Computed substitutions in a minibinder against yeast Vps28

The binder covers one long helical face of the target, the loop that follows it, and a few residues from two other helices that line the same side. The target is vacuolar protein sorting-associated protein 28 (Vps28) from Saccharomyces cerevisiae, a subunit of the ESCRT-I complex; the sequence used may be one domain of it. Every structure and every outcome below was computed, and nothing was measured.

Target sequence: HHHMFNAKYVAEATGNFITVMDALKLNYNAKDQLHPLLAELLISINRVTRDDFENRSKLIDWIVRINKLSIGDTLTETQIRELLFDLELAYKSFYALLD
Starting minibinder sequence: QQTAEELEELLDELIEELLEPAYVPRSSGSASEVAIGLMVGRFVYRRARIIRFAIRRAKSNDGDNPVSFETIKEAIESLEDAYELLAEIAERLQ

This is the structural model for those sequences.
């Protein structure tokens, strides 16, 4: 099922996914570092499509969770691994939309 | 042994290689080509900032679980692959 997607928006969303996942692998764990990256990711996904895909809602849940943290707070190692896992699944599902 | 200075130099050399055509002001390129170049340039710049912060954090040993220099080197090396993927996506979906 091929849809006509905007190439620039797709590339931006893809780049944002990779950026957040790489930041987590490089042990970015602070609210102030992660929230802007996740927000930009969600905005860029919304430019590509309004359709749902697996784990899209998990990204929103994570933004809400992180927004509730105090300034200067960090995610635990367990939370980082959970976020990375959720992002990897969301990325796989997002990429599958582009077929 | 890898040092923070060697990793920053490696990163800087890669950034210059990847951005050389996109850095040159586009006087006659199509609007699509200009937009792709700007998008890819922003991606490389953002990734570079993330990696450079990781280098400096590892040098200062001020993180809870500092990332090894080897892991950072792998992130630098993978930047070229990610750049090529984004450029290919942008060109193929035009």
């Amino acid at each position: 099922h091929h849809h006509m997607f905007n190439a620039k928006y797709v590339a931006e969303a893809t780049g944002n996914f990779i950026t957040v996942m790489d930041a987590l692998k490089l042990n970015y764990n602070a609210k102030d570092q992660l929230h802007p990256l996740l927000a930009e990711l969600l905005i860029s996904i919304n430019r590509v499509t309004r359709d749902d895909f697996e784990n899209r809602s998990k990204l929103i849940d994570w933004i809400v969770r992180i927004n509730k943290l105090s300034i200067g707070d960090t995610l635990t190692e367990t939370q980082i691994r959970e976020l990375l896992f959720d992002l990897e699944l969301a990325y796989k599902s997002f990429y599958a939309l582009l077929d | 042994q890898q040092t923070a200075e060697e990793l920053e130099e490696l990163l800087d050399e890669l950034i210059e290689e990847l951005l050389e055509p996109a850095y040159v002001p586009r006087s006659s390129g199509s609007a699509s080509e200009v937009a792709i170049g700007l998008m890819v340039g922003r991606f490389v710049y953002r990734r570079a900032r993330i990696i450079r912060f990781a280098i400096r954090r590892a040098k200062s040993n001020d993180g809870d679980n500092p990332v090894s220099f080897e892991t950072i080197k792998e992130a630098i090396e993978s930047l070229e692959d990610a750049y090529e993927l984004l450029a290919e996506i942008a060109e193929r979906l035009q």

On the target, the covered surface runs along the helix from Ala7 to Leu26, into the loop at Asn27, Tyr28 and Asn29, with Leu37, Glu40, Tyr91, Tyr95 and Leu98 alongside. It is largely nonpolar, with small residues such as Gly15 and charged ones such as Lys8, Glu12 and Asp22 among the rest. The binder meets it with its second and third helices and the loop between them. Each variant below was compared with the parent sequence, meaning the best design up to that point.

Variant 1. The substitutions were Phe43Ala, in helix 2, and Ala90Val, in helix 3. This variant is expected to reduce affinity, so the parent sequence was kept. In the parent, binder Phe43 packed against target Gly15, while Ala90 only grazed Ala7 and Ala11. The variant's interface could not be placed with confidence, so its new contacts are unknown. Removing the aromatic ring probably cost nonpolar contact, although the two substitutions were not separated.

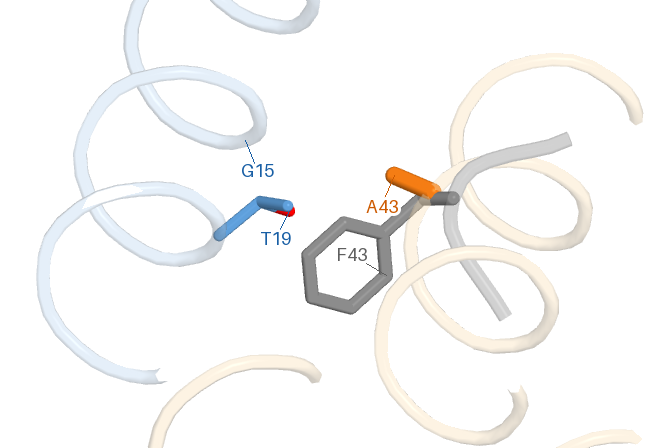
Close-up of Phe43Ala near target Gly15 and Thr19, with the old side chain in gray, the new one in orange and the target's residues in blue. Only one of the repeated predictions is pictured each time, with dashes for its possible hydrogen bonds; the discussion ignores those that don't recur across predictions.

Variant 2. Two helix 3 substitutions, Ile89Ala and Leu93Thr, were made together. Predicted affinity decreased, and neither was carried forward. Ile89 had packed on target Val10, Ala11 and Thr14, and Leu93 on Ala7 and Val10. No reliable placement was obtained for the variant. Both changes shrank a nonpolar side chain facing a mostly nonpolar patch, which may explain the loss.

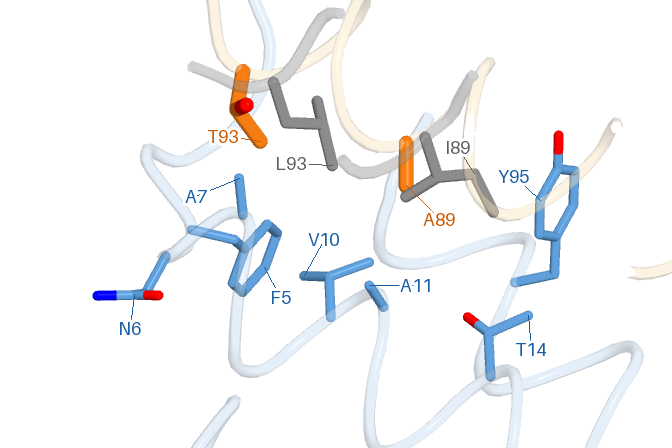
Close-up of Leu93Thr and Ile89Ala near target Phe5, Asn6, Ala7, Val10, Ala11, Thr14 and Tyr95.

Variant 3. Arg42Lys in helix 2 was combined with Leu86Gln in helix 3. The pair made a better predicted binder and became the new parent sequence. Residue 42 had no steady target contact before or after. Leu86 had packed on target Ala11, Thr14 and Gly15; Gln86 kept Gly15 and added a hydrogen bond to the backbone of Ala11. Glutamine's polar amide can satisfy a backbone group that leucine cannot, a plausible source of the gain. Phe43 and Leu85 also picked up contacts.

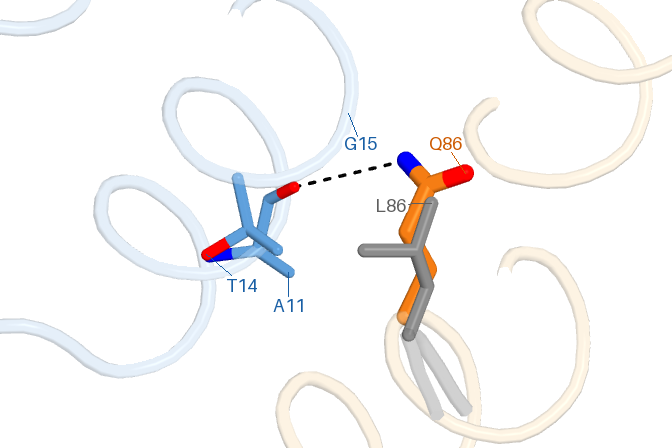
Close-up of Leu86Gln near target Ala11, Thr14 and Gly15.

Variant 4. The substitutions were Arg47Glu in helix 2 and Leu79Val in helix 3. Predicted affinity increased, and both were carried forward. Arg47 had hydrogen-bonded to target Thr19 and to the backbone of Gly15. Glu47 kept the bond to Thr19 but sat close to Asp22, which carries the same negative charge. Residue 79 had no steady contact either way. These contacts do not explain the improvement, since the nearby like charges would be expected to count against it. Elsewhere, Phe43 now packed on Ile18 as well as Gly15.

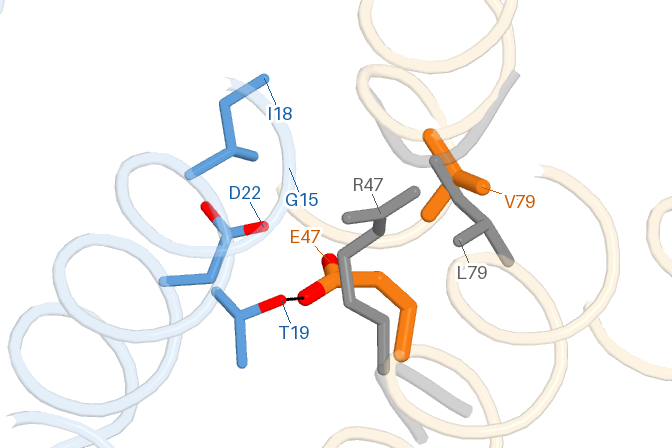
Close-up of Arg47Glu and Leu79Val near target Gly15, Ile18, Thr19 and Asp22.

Variant 5. Asp12Asn in helix 1 accompanied Phe43Tyr in helix 2. The variant is expected to reduce affinity greatly, and the parent sequence stood. Residue 12 touched nothing on the target, and Tyr43 packed on the same Gly15 and Ile18 as Phe43 had. Hydrogen bonds from Arg57 to the backbone of target Leu26 and from Asn65 to that of Asn27 disappeared. The local contacts leave the size of the drop unexplained; tyrosine's added hydroxyl, set against a glycine and an isoleucine, is one possible contributor.

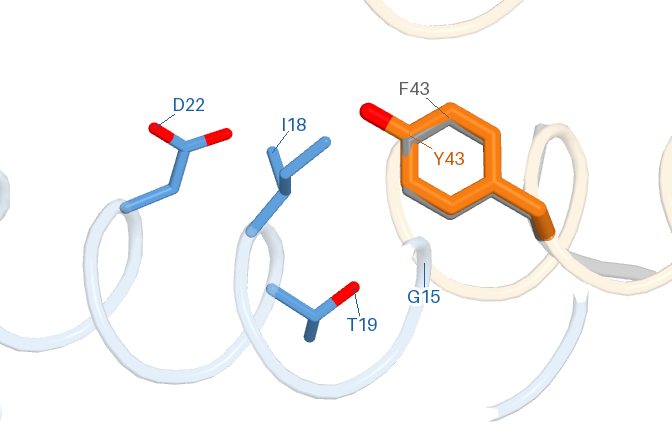
Close-up of Phe43Tyr near target Gly15, Ile18, Thr19 and Asp22.

Variant 6. Phe43Tyr was tried again, now with Leu93Ile in helix 3. It was a far poorer predicted binder and was set aside. Tyr43 again held Gly15 and Ile18. Ile93 gained contacts: beyond Ala7 and Val10 it packed on target Phe5 and Leu98, and its backbone hydrogen-bonded to His3. More contacts at position 93 therefore did not bring a better prediction, and nothing in the contacts clearly accounts for the result.

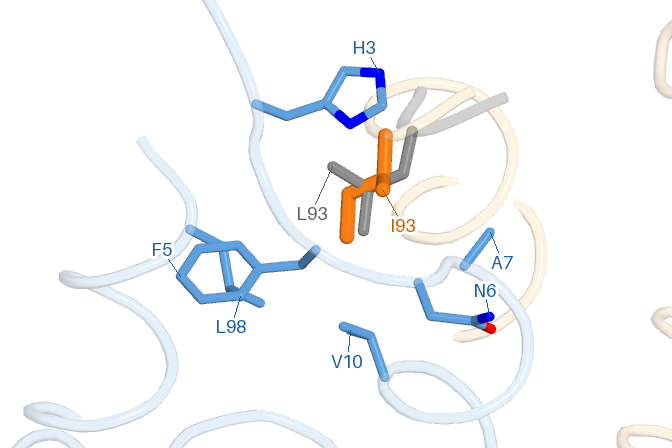
Close-up of Leu93Ile near target His3, Phe5, Asn6, Ala7, Val10 and Leu98.

Variant 7. Three substitutions were combined: Met39Asn and Phe43Tyr in helix 2, and Ala75Tyr in helix 3. Predicted affinity decreased, and the parent sequence was retained. Met39 had packed on target Ala11 and Glu12, whereas Asn39 only brushed Glu12. Tyr43 kept Gly15 but not Ile18. Tyr75 reached Asp22 and Lys25 in addition to the Leu26 that Ala75 had touched. The shorter, polar asparagine probably gave up useful nonpolar contact, but its share cannot be isolated.

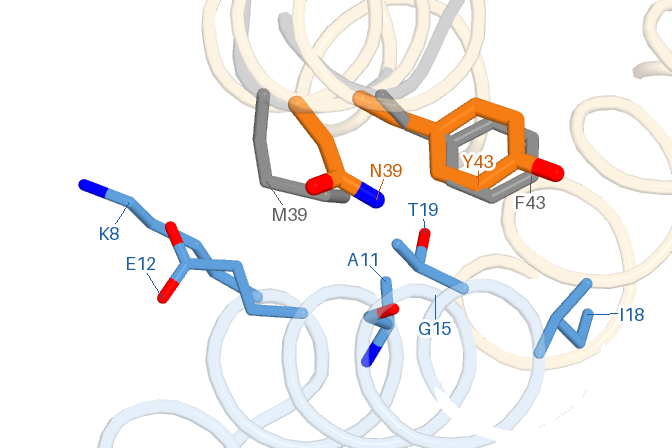
Close-up of Phe43Tyr and Met39Asn near target Lys8, Ala11, Glu12, Gly15, Ile18 and Thr19.

Variant 8. Val67Asn, in the loop, was paired with Ile89Gln, in helix 3. This was a poorer predicted binder, and neither substitution was kept. Asn67 still packed on target Leu26. Gln89 still packed on Val10, Thr14 and Tyr95, and it gained a hydrogen bond to Thr14. One likely reason is that a polar amide suits the nonpolar side of this patch less well than isoleucine, even with that extra bond.

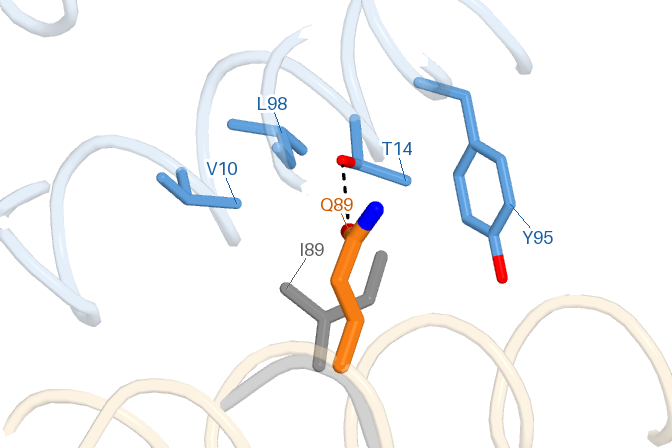
Close-up of Ile89Gln near target Val10, Thr14, Tyr95 and Leu98.

Variant 9. Four substitutions were made: Met39Val, Arg46Thr and Phe53Gly in helix 2, and Ile89Leu in helix 3. The set is expected to enhance affinity and became the new parent sequence. Val39 packed on target Lys8 as well as Ala11 and Glu12. Leu89 kept Val10, Thr14 and Tyr95 and added Leu98. On the other side of the ledger, Thr46 lost Arg46's salt bridge with Glu40 and its hydrogen bonds to Asn16 and Thr19, and Gly53 barely met Tyr28. The added nonpolar contacts at 39 and 89 may have outweighed those losses, though the four effects were not separated.

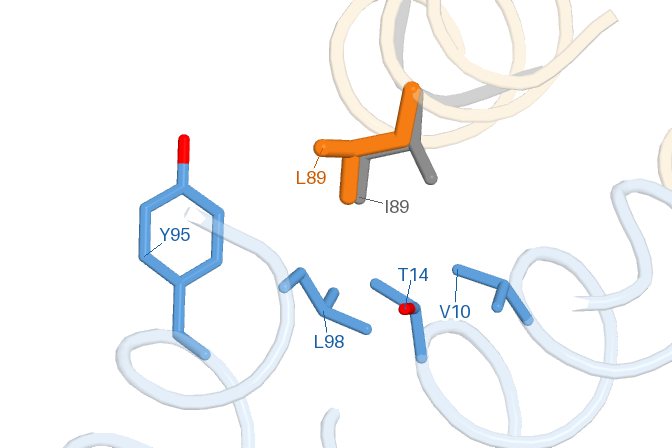
Close-up of Ile89Leu near target Val10, Thr14, Tyr95 and Leu98.

Variant 10. Arg49Phe and Ile50Ala, neighbors in helix 2, were introduced together. Predicted affinity decreased sharply, and the parent sequence remained. Residue 49 only skimmed target Tyr28 before and after. Ala50 kept the backbone hydrogen bond to Tyr28 and some packing there, but no longer packed on Ala23. The smaller side chain probably filled the space beside these residues less well.

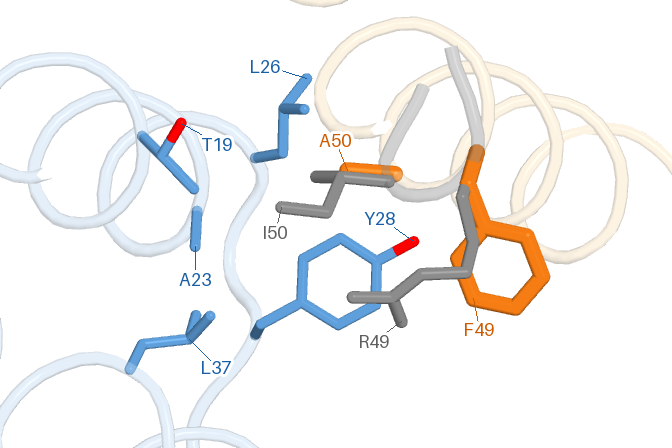
Close-up of Ile50Ala and Arg49Phe near target Thr19, Ala23, Leu26, Tyr28 and Leu37.

Variant 11. Ala58Tyr in helix 2 was joined by Val67Ala in the loop. Predicted affinity was essentially unchanged, and the parent sequence was kept. Residue 58 had no steady target contact in either form, and Ala67 still packed on Leu26. Three hydrogen bonds to the target's loop were lost, from Ala54, Asn65 and Pro66, without a visible penalty. Alanine, also nonpolar, seems to have been enough against Leu26.

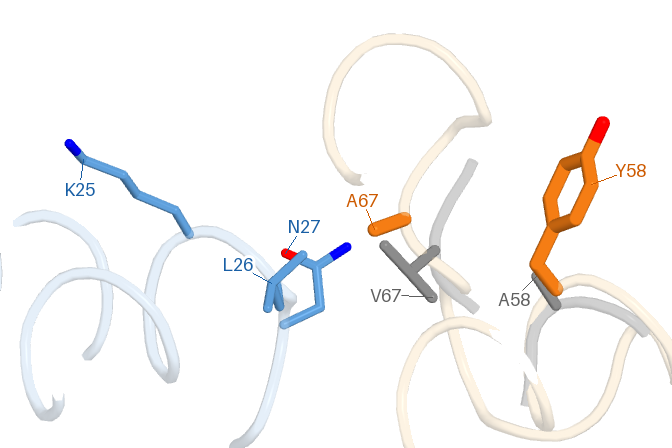
Close-up of Val67Ala and Ala58Tyr near target Lys25, Leu26 and Asn27.

Variant 12. Phe43Tyr returned, this time beside Val67Ala. The variant was predicted to bind about as well as the parent sequence, which was not replaced. Tyr43 packed on Gly15 and Ile18, and Ala67 on Leu26, as their predecessors had. Lys42 formed a salt bridge with target Glu12, while Gln86 lost its hydrogen bond to the backbone of Ala11. Gains and losses elsewhere may have offset each other; in this setting, tyrosine at 43 carried no evident cost.

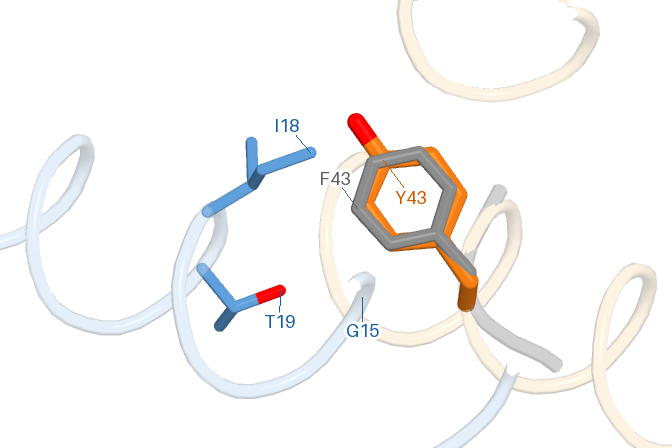
Close-up of Phe43Tyr near target Gly15, Ile18 and Thr19.

Variant 13. Phe43Tyr was next combined with Arg49Pro, both in helix 2. The result was a much poorer predicted binder, and the parent sequence stood. Tyr43 lost its steady contacts with the target, and Val39 let go of Lys8 and Glu12. Residue 49 itself still barely met Tyr28. Proline commonly disrupts helices, so a disturbed helix 2 is a reasonable inference.

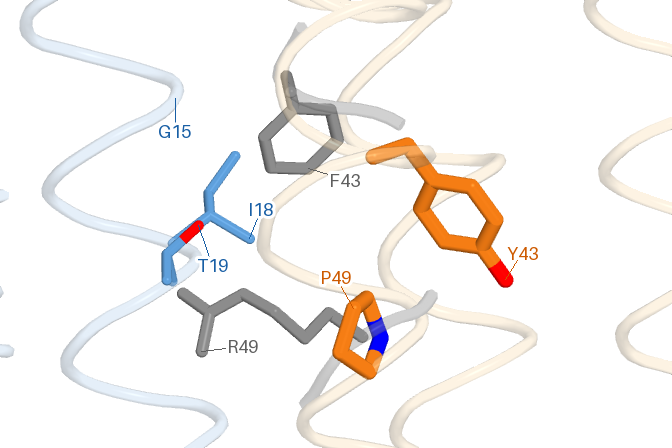
Close-up of Phe43Tyr and Arg49Pro near target Gly15, Ile18 and Thr19.

Variant 14. The substitutions were Ile36Ala and Leu38Tyr in helix 2, with Gln86Arg and Ala90Val in helix 3. Affinity is expected to be greatly reduced, and none was carried forward. Ile36 had packed on target Lys8; Gln86 had packed on Thr14 and Gly15 and hydrogen-bonded to the backbone of Ala11. No trustworthy interface was predicted for the variant. Replacing a neutral amide with a larger, charged arginine may have contributed, but four changes are entangled here.

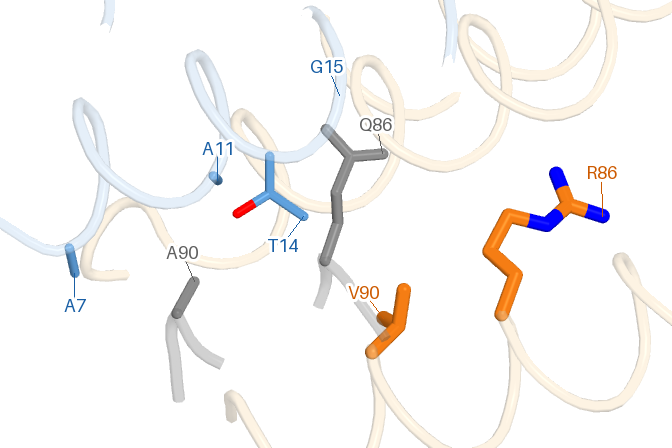
Close-up of Gln86Arg and Ala90Val, with the variant laid onto the earlier design's pose, near target Ala7, Ala11, Thr14 and Gly15.

Variant 15. Val34Thr in helix 2 was combined with Ala90Val and Glu91Asp in helix 3. Predicted affinity held level, so the parent sequence was retained. Residues 34 and 91 made no steady contact in either form. Val90 now packed on target Ala7, where Ala90 had only grazed it, and Leu93 gained Phe5, but Gln86 lost its packing on Gly15. The small nonpolar gain may have been offset by that loss.

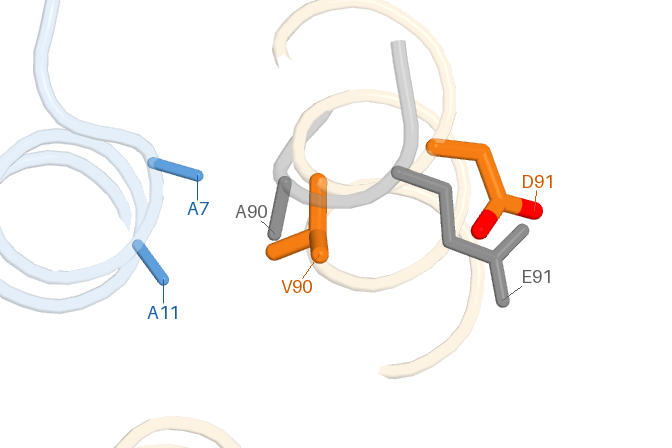
Close-up of Ala90Val and Glu91Asp near target Ala7 and Ala11.

Variant 16. Val67Ala was paired with Tyr83Phe in helix 3. No meaningful change in affinity is predicted, and the parent sequence stayed in place. Ala67 again packed on target Leu26, and residue 83 had no steady contact in either form. Asn65 and Pro66 lost hydrogen bonds to Asn27, while Arg57 gained one to Tyr28. This exchange of polar contacts may have been close to neutral.

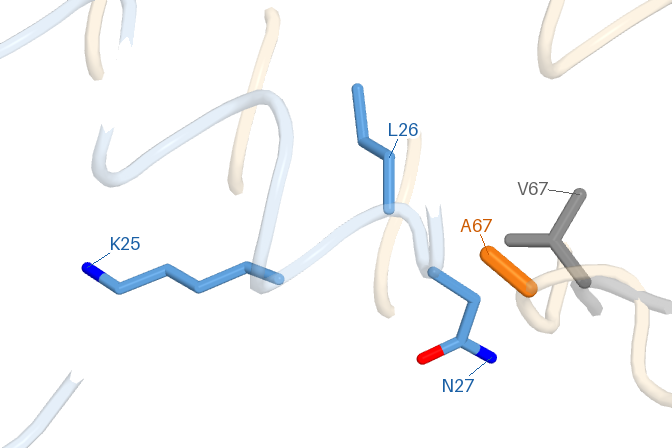
Close-up of Val67Ala near target Lys25, Leu26 and Asn27.

Variant 17. Four helix 2 substitutions were made at once: Ala35Asp, Ile36Leu, Ile51Asp and Ala54Ile. This was a far poorer predicted binder, and the parent sequence was kept. Ile36 had packed on target Lys8 and Ala54 on Leu26, where Ile51 also came close. The variant's contacts could not be assigned with confidence. A charged aspartate at 51, near nonpolar Leu26, is a plausible liability, but the contributions cannot be divided.

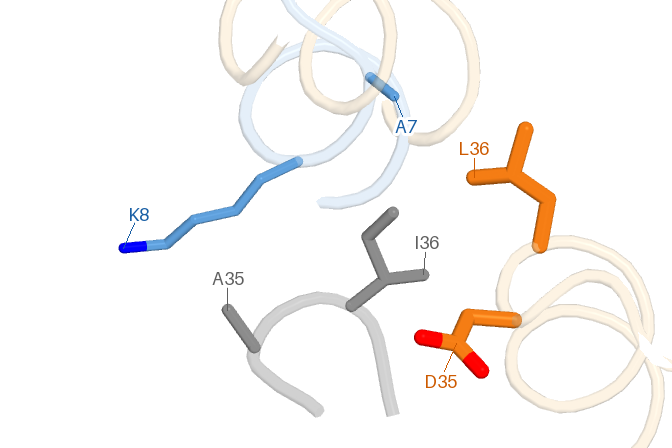
Close-up of Ala35Asp and Ile36Leu, with the variant laid onto the earlier design's pose, near target Ala7 and Lys8.

Variant 18. Phe43Ser in helix 2 was combined with Gln86Lys in helix 3. Predicted affinity fell steeply, and neither substitution was adopted. Phe43 had packed on target Gly15 and Ile18, and Gln86 had hydrogen-bonded to the backbone of Ala11. The variant gave no dependable interface. Serine is small and polar, so it probably could not replace the ring's nonpolar contact; lysine's part remains unresolved.

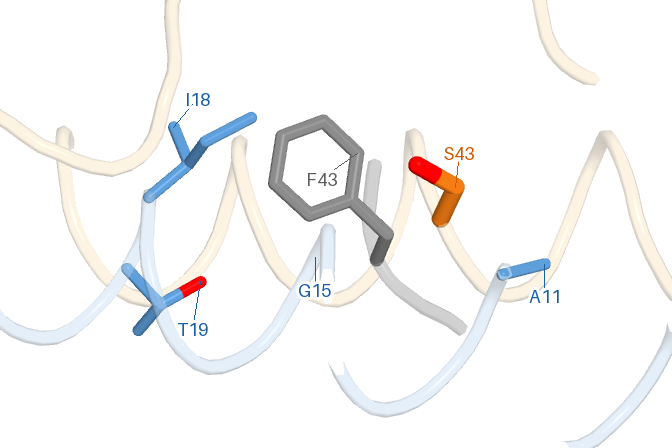
Close-up of Phe43Ser, with the variant laid onto the earlier design's pose, near target Ala11, Gly15, Ile18 and Thr19.

Variant 19. Glu6Gln in helix 1 was joined by Glu47Met and Ala58Phe in helix 2. This was a better predicted binder, and all three substitutions were carried forward. Residues 6 and 58 had no steady target contact before or after. Glu47 had hydrogen-bonded to target Thr19 while lying near Asp22; Met47 packed on both. Removing a negative charge from beside Asp22 is a likely benefit, though the other two substitutions were not tested apart. Ser78 also gained a hydrogen bond to Asp22.

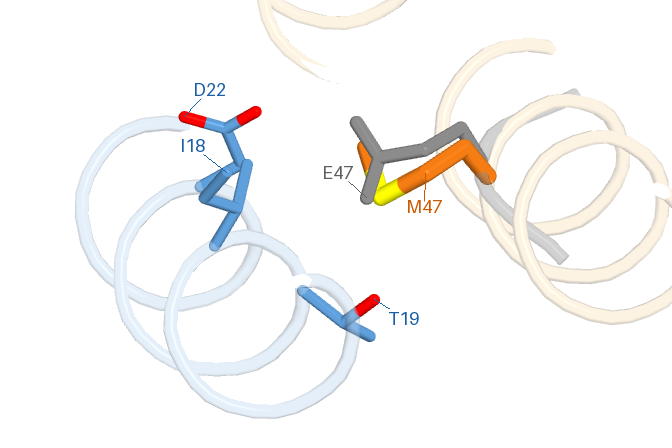
Close-up of Glu47Met near target Ile18, Thr19 and Asp22.

The last variant was thus the best design overall, and its predicted affinity was far better than that of the starting sequence.

Final minibinder sequence: QQTAEQLEELLDELIEELLEPAYVPRSSGSASEVAIGLVVGKFVYTMARIIRGAIRRFKSNDGDNPVSFETIKEAIESVEDAYELQAELAERLQ

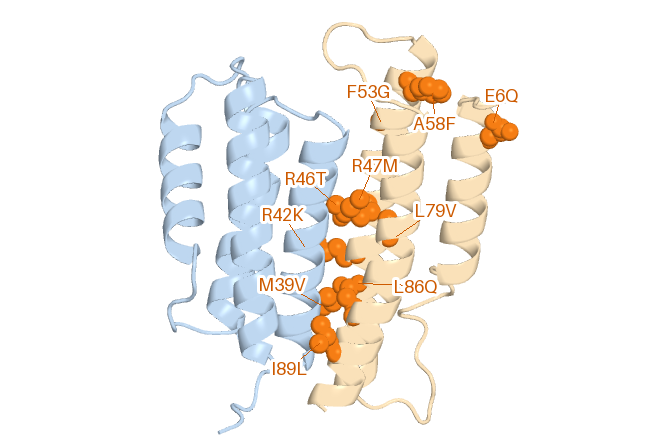
The whole final complex, with the target in pale blue, the binder in pale orange and the side chains that differ from the start as orange spheres.

What this target wants from a binder, as far as the predictions show, is a mostly nonpolar face on two helices, with a few well-placed polar groups. In helix 2, they favor phenylalanine at 43, against target Gly15 and Ile18. Alanine and serine there came with poorer predictions, and tyrosine did so in four of five combinations, so tyrosine is a risk rather than a proven fault. Isoleucine at 36 and 50 and valine at 39 fit the same nonpolar pattern. At 47, beside Thr19 and Asp22, the uncharged methionine of the final design is favored, although glutamate had earlier arrived with an improvement over arginine.

In helix 3, the predictions favor leucine at 89, facing Val10, Thr14, Tyr95 and Leu98; alanine and glutamine both appeared in poorer variants. Leucine at 93 was also retained, against Ala7 and Val10. Position 86 suits a neutral glutamine able to hydrogen-bond to the backbone of Ala11, and arginine and lysine there both accompanied large predicted losses. In the connecting loop, a small nonpolar residue at 67 is enough against Leu26, with valine and alanine about equal. The hydrogen bonds from Asn65 and Pro66 to Asn27 look helpful at most, since variants lacking them held level.

The changes to avoid are trimming or polarizing the nonpolar contacts, adding charge at 86, and putting proline at 49 within helix 2. Most of these lessons come from combined substitutions, so they are leanings to test one position at a time.